A histidine stands on one of the target's helices, with leucine, arginine, tyrosine and isoleucine side chains from the binder gathered around it. The target is a DUF465 domain-containing protein from Aliiruegeria lutimaris, and the binder is a 92-residue minibinder that meets it with helices 2 and 3.

Target sequence: MDFKKFTARMHDYHERLEKHKAHPIESCHVREILARLEAKEAQLQAKLDAAHKQDKRERISGKLKTVGTQISRARHLLREVENAA

Starting binder: GIEEKIKIVRSLIKKAKRQIALAKRILKKNGGSSAENFILDQIQSALDDIEDYFEDALDEDSEDEKDELLSELVSDSKELAELLSRYIRIIQ

That histidine is the target's H14. Every structure and every verdict on binding here is computed, not measured. Each step edits the binder and is compared with the baseline, the best design so far.

We begin on helix 2 with S34→T and E36→D. S34 hydrogen-bonds to the target's H76 and E80 and touches L77, while E36 rests against its L17. Might this variant be expected to bind more poorly?

Prediction: Yes, poorer binding is expected. T34 keeps the bond to E80 but loses the one to H76, and the shorter D36 hardly reaches L17. Either loss could matter.

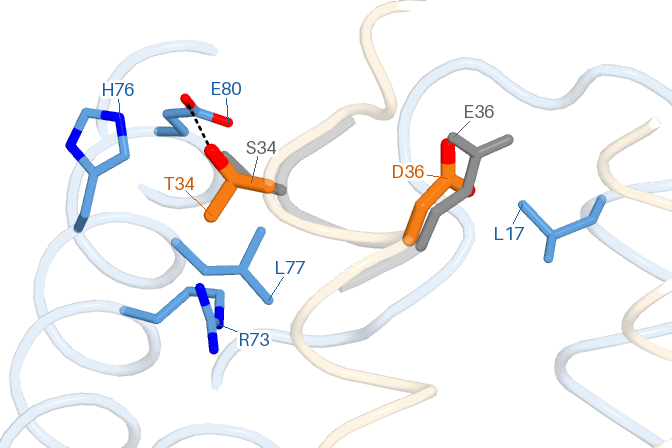
S34→T and E36→D near the target's L17, H76, L77 and E80, with old side chains gray, new ones orange and target residues blue. Throughout, dashed lines are the polar contacts of just the one model drawn; the description keeps to bonds found in a majority of the models.

Take I39→Y with I90→A. I39 lies against the target's Y13, L17 and I25, and I90, on helix 3, against H14, L17 and E18. Do these edits leave predicted affinity intact?

Prediction: No, it drops sharply. Y39 trades L17 for M10, and A90 keeps only L17. Both branched side chains probably fit better than their replacements.

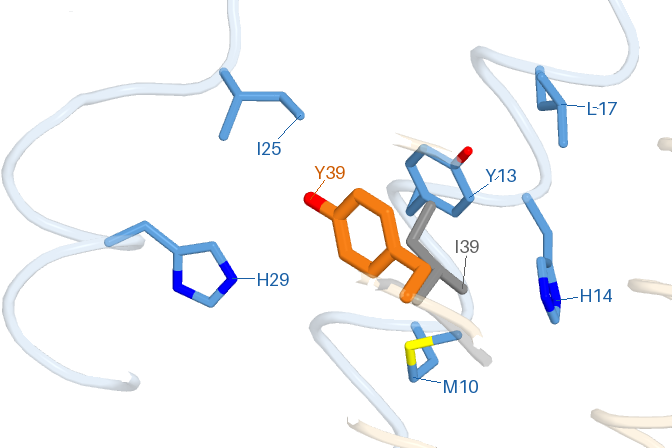
I39→Y among the target's M10, Y13, L17 and I25.

Now consider F38→M and L80→Y. F38 sits in a hydrophobic pocket formed by the target's I25, V30, I33, A74 and L77, and L80 touches its F6. Is this variant predicted to strengthen or weaken binding?

Prediction: It should weaken it greatly. M38 misses V30, and Y80 meets F3 in place of F6. A flexible methionine may fill the pocket less well than a ring.

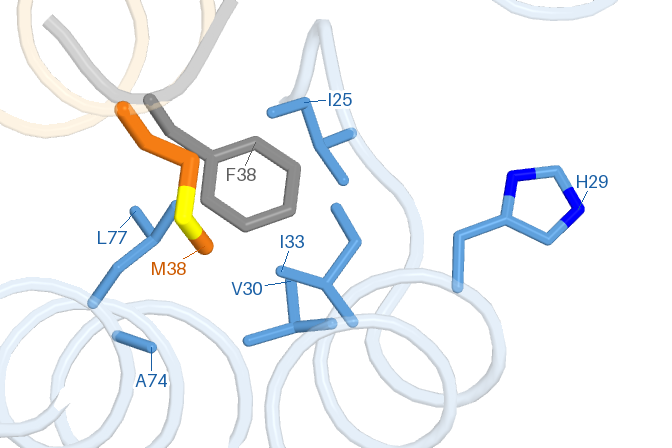
F38→M with the target's I25, V30, I33, A74 and L77.

D41→E and D76→E each lengthen an acid. D41 touches the target's Q70 and forms a salt bridge with R73, while D76 lies against its F3. Should we expect poorer binding?

Prediction: Yes, much poorer. E41 keeps the bridge but leaves Q70, and E76 still touches F3. The binder's S34, N37 and F38 also lose contacts, so extra length may unsettle the neighbours.

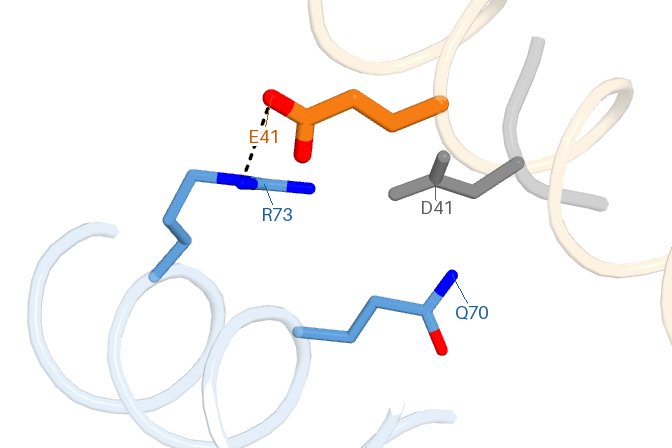
D41→E beside the target's Q70 and R73.

Next come I39→F and A46→H. I39 contacts the target's Y13, L17 and I25, and the small A46 its M1 and F6. Does modelled affinity survive?

Prediction: No, it falls steeply. F39, like tyrosine earlier, gives up L17 for M10, and H46 exchanges M1 for F3. Rings may be too bulky at either position.

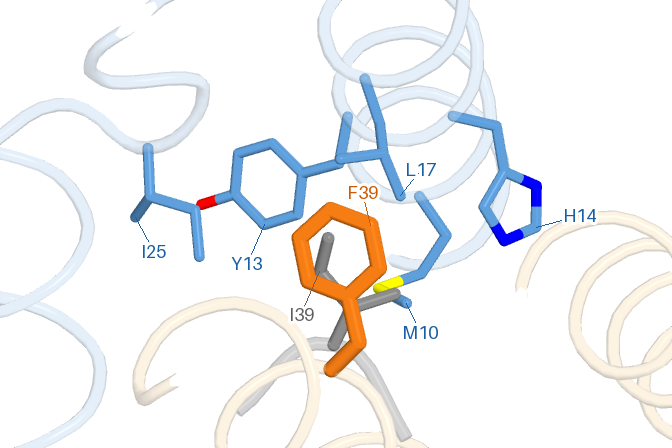
I39→F with the target's M10, Y13, L17 and I25.

E36→K and D76→N change the charge of residues touching the target's L17 and F3, respectively. Will predicted binding strengthen or weaken?

Prediction: It strengthens, and both edits enter the baseline. K36 and N76 keep the same partners, and the binder's F38 adds the target's Y13. Removing acids from beside nonpolar side chains may help, though the contacts say little about why.

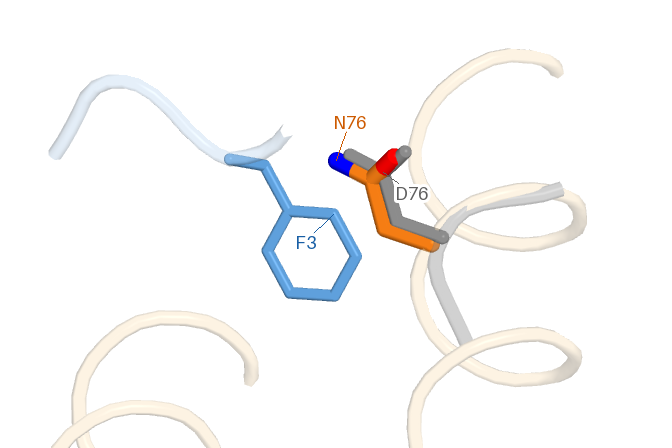
D76→N beside the target's F3.

Try A46→Y and Y87→R. A46 sits by the target's M1 and F6, and Y87 rests on H14. Might binding be expected to suffer?

Prediction: Yes, badly. Y46 touches F3 and F6, and R87 keeps H14 while hydrogen-bonding to H11. But the binder's L80 loses the target's F6 and L83 loses T7, suggesting crowding by the new ring.

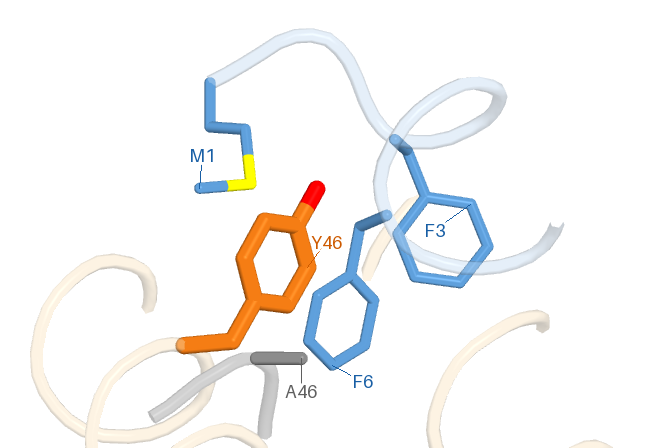
A46→Y with the target's M1, F3 and F6.

S34→L and A35→R enlarge two neighbours. In this baseline, S34 touches the target's L77 and hydrogen-bonds to E80, while A35 meets the loop residues P24 and I25. Is predicted affinity preserved?

Prediction: No, it drops. L34 spreads across R73, H76, L77 and E80, and R35 keeps the loop contacts. Leucine cannot make serine's hydrogen bond, which may outweigh the added surface.

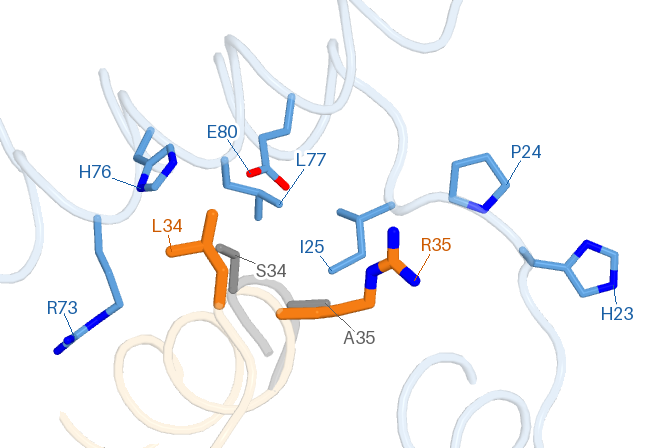
S34→L and A35→R near the target's P24, I25, R73, H76, L77 and E80.

What about A46→V with I90→K? A46 adjoins the target's M1 and F6, and I90 covers H14, L17 and E18. Is stronger or weaker binding predicted?

Prediction: Far weaker. K90 gains a salt bridge to E18 but leaves L17. V46 reaches F3 while the binder's I50 loses it. The bridge seems not to repay the disturbed hydrophobic packing.

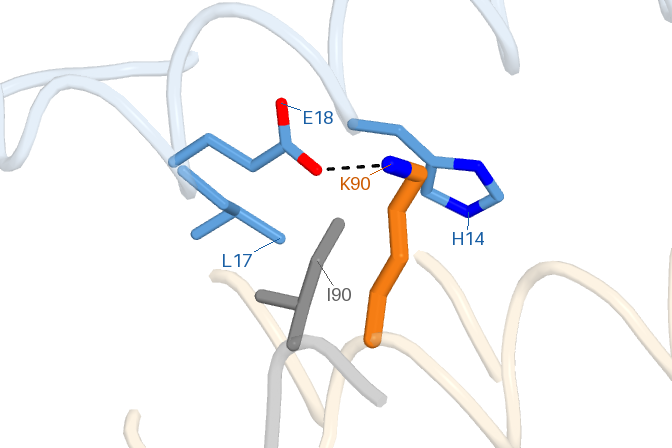
I90→K with the target's H14, L17 and E18.

Turn to R86→E and Y87→R. R86 hydrogen-bonds to the target's H11, leans on H14 and forms a salt bridge with E18, while Y87 also touches H14. Would we expect poorer binding?

Prediction: Yes, by a wide margin. R87 hydrogen-bonds to H14, but E86 finds no lasting partner. An acid here probably repels E18, which arginine attracts.

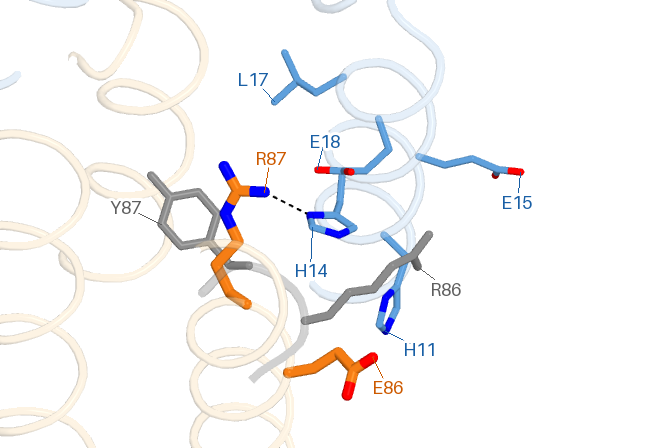
R86→E and Y87→R near the target's H11, H14 and E18.

L80→R and R86→Y replace the leucine on the target's F6 and the arginine spanning H11, H14 and E18. Does computed affinity hold?

Prediction: No, it drops heavily. Neither new residue keeps a stable contact, and the binder shifts, with S34 losing the target's L77 and E80. Helix 3 has likely lost both a hydrophobic and a charged anchor.

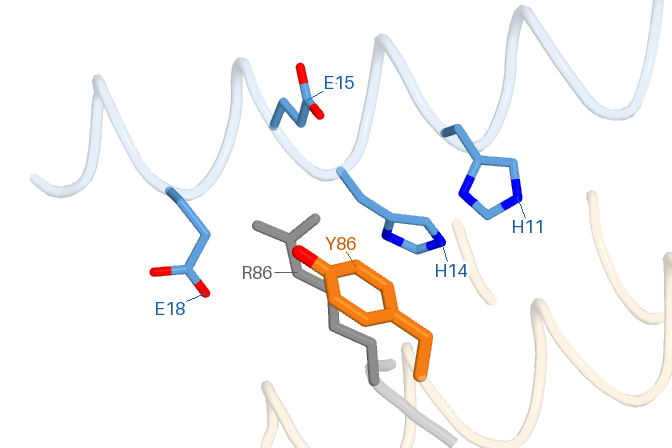
R86→Y near the target's H11, H14 and E18.

Consider S34→Q and Q42→L. S34 meets the target's L77 and E80, and Q42 lies against M10 and I33. Do the edits strengthen or weaken predicted binding?

Prediction: They weaken it. Q34 hydrogen-bonds to H76 and abandons both former partners. L42 adds Y13, but the binder's F38 loses Y13 and A74, so the gain may come at its expense.

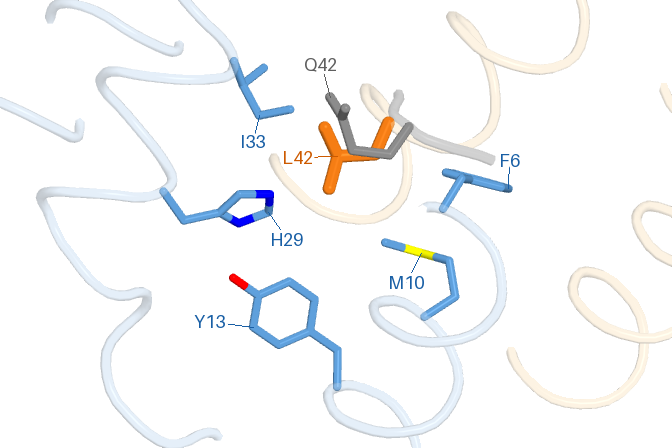
Q42→L with the target's M10, Y13 and I33.

S34→F and Q42→F put rings at those same positions, where serine meets the target's L77 and E80 and glutamine its M10 and I33. Might this variant be expected to bind more poorly?

Prediction: Yes, far more poorly. F34 retains only L77, while F42 adds F6, R9, Y13 and R36. A wider footprint need not mean a better fit, and the missing E80 bond may also count.

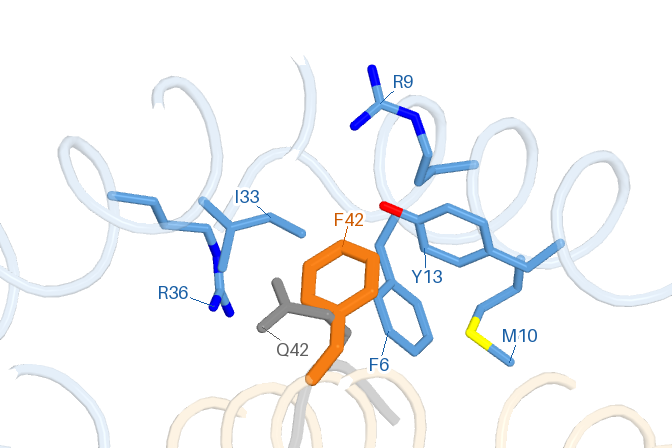
Q42→F among the target's F6, R9, M10, Y13, I33 and R36.

Now take S34→Y and Y53→K. S34 hydrogen-bonds to the target's E80, and Y53 to the backbone of M1. Is modelled affinity left intact?

Prediction: No, it declines. Y34 touches H76 and L77 without bonding to E80, K53 has no persistent contact, and the binder's I50 loses the target's F3. Both ends of helix 2 probably loosen.

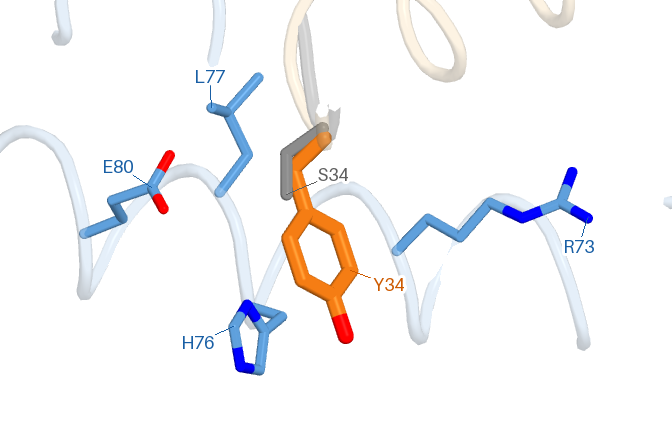
S34→Y near the target's H76, L77 and E80.

Q42→M and Y87→W alter the residue touching the target's M10 and I33 and the ring on its H14. Which way does predicted binding move?

Prediction: It weakens. M42 adds F6 and Y13, and W87 adds L17. However, the binder's F38 loses Y13, and K36 and I90 lose L17, so the newcomers may simply displace their neighbours.

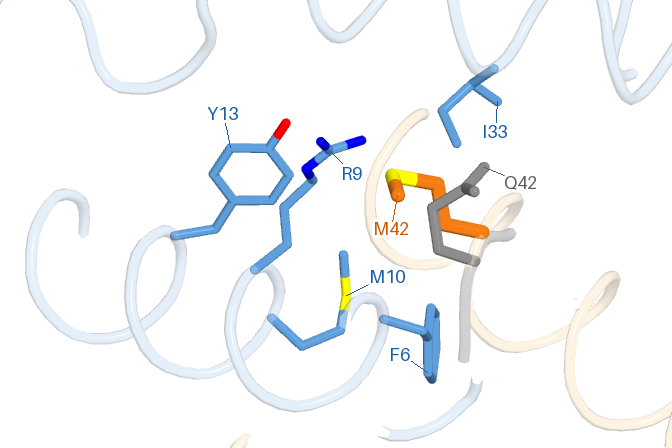
Q42→M with the target's F6, M10, Y13 and I33.

Look at I43→M and D49→E. I43 only grazes the target's F6, M10 and H14, while D49 touches M1. Should poorer binding be expected?

Prediction: No, it should bind better, and both edits join the baseline. M43 settles against M10, and E49 adds a hydrogen bond to M1's backbone. Longer reach plausibly closes a gap at either position.

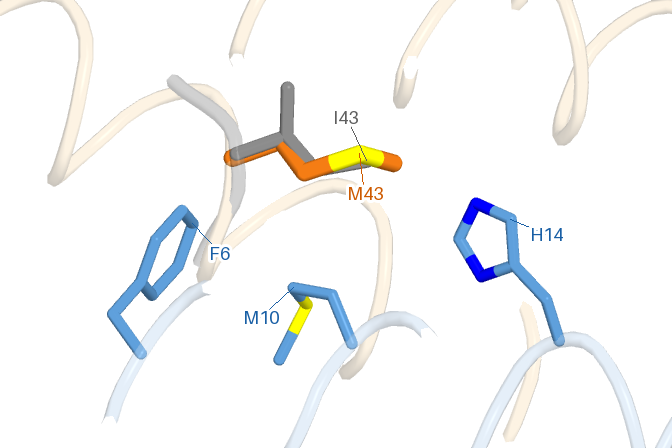
I43→M near the target's F6, M10 and H14.

F38→L and Y87→V remove the ring in the target's pocket of I25, V30, I33, A74 and L77 and the ring on its H14. Does predicted affinity stay intact?

Prediction: No, it falls greatly. The complex is too uncertain for new contacts to be read. Smaller side chains may leave these surfaces underfilled.

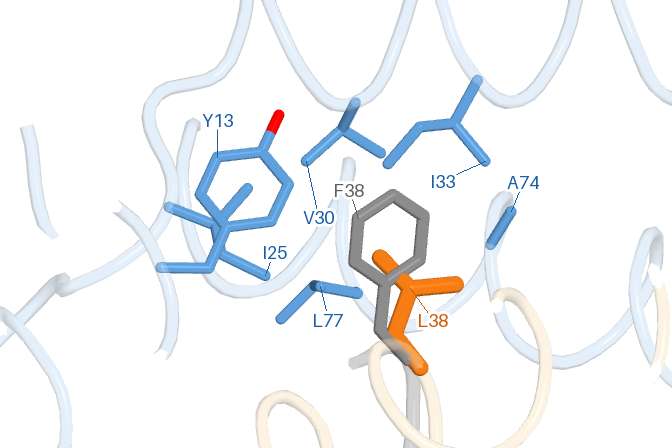
F38→L with the target's I25, V30, I33, A74 and L77.

Take Q44→E and S45→M, at positions that only brush the target's Q70. Are they predicted to strengthen or weaken binding?

Prediction: They strengthen it, and both are kept. E44 merely skims T66 and Q70, but M45 reaches I33 and L37, and the binder's D48 gains salt bridges to the target's K40 and K63. New hydrophobic cover and charge pairing may both contribute.

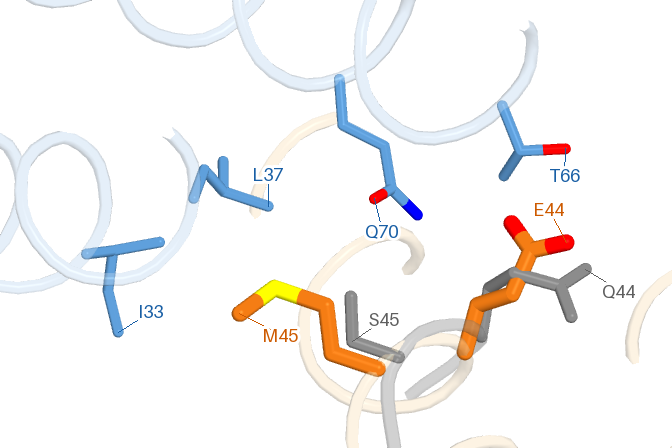
S45→M and Q44→E near the target's I33, L37, T66 and Q70.

The best design overall carries E36→K, I43→M, Q44→E, S45→M, D49→E and D76→N. Its modelled interface is confident, and it is predicted to bind far better than the start.

Final binder: GIEEKIKIVRSLIKKAKRQIALAKRILKKNGGSSAKNFILDQMEMALDEIEDYFEDALDEDSEDEKDELLSELVSNSKELAELLSRYIRIIQ

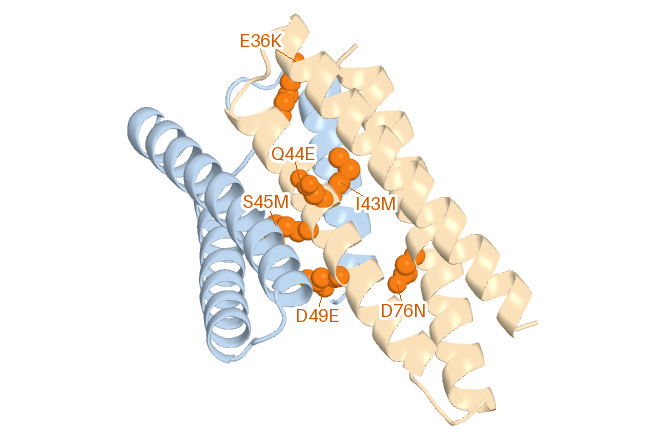
The whole final complex, with the target pale blue, the binder pale orange and the side chains that differ from the start as orange spheres.

So what does this target want? Edits come in pairs, so each preference is an inference. On binder helix 2, the predictions favor phenylalanine at 38 for the hydrophobic pocket, isoleucine at 39 against the target's L17, and methionines at 43 and 45 to reach its M10, I33 and L37. They favor serine at 34 and tyrosine at 53 for hydrogen bonds, glutamine at 42 and a small alanine at 46. Acids at 41, 48 and 52 pair with the target's R73, K40 and K63, and glutamate at 49 touches its M1.

On helix 3, they favor leucines at 80 and 83 against the target's F6, and arginine at 86, tyrosine at 87 and isoleucine at 90 around its H14. They lean against acids at binder positions 36 and 76, rings at 39, extra bulk at 34 and 46, hydrophobic swaps at 42, and replacing F38 or R86. Above all, they favor filling gaps without taking contacts from a neighbour.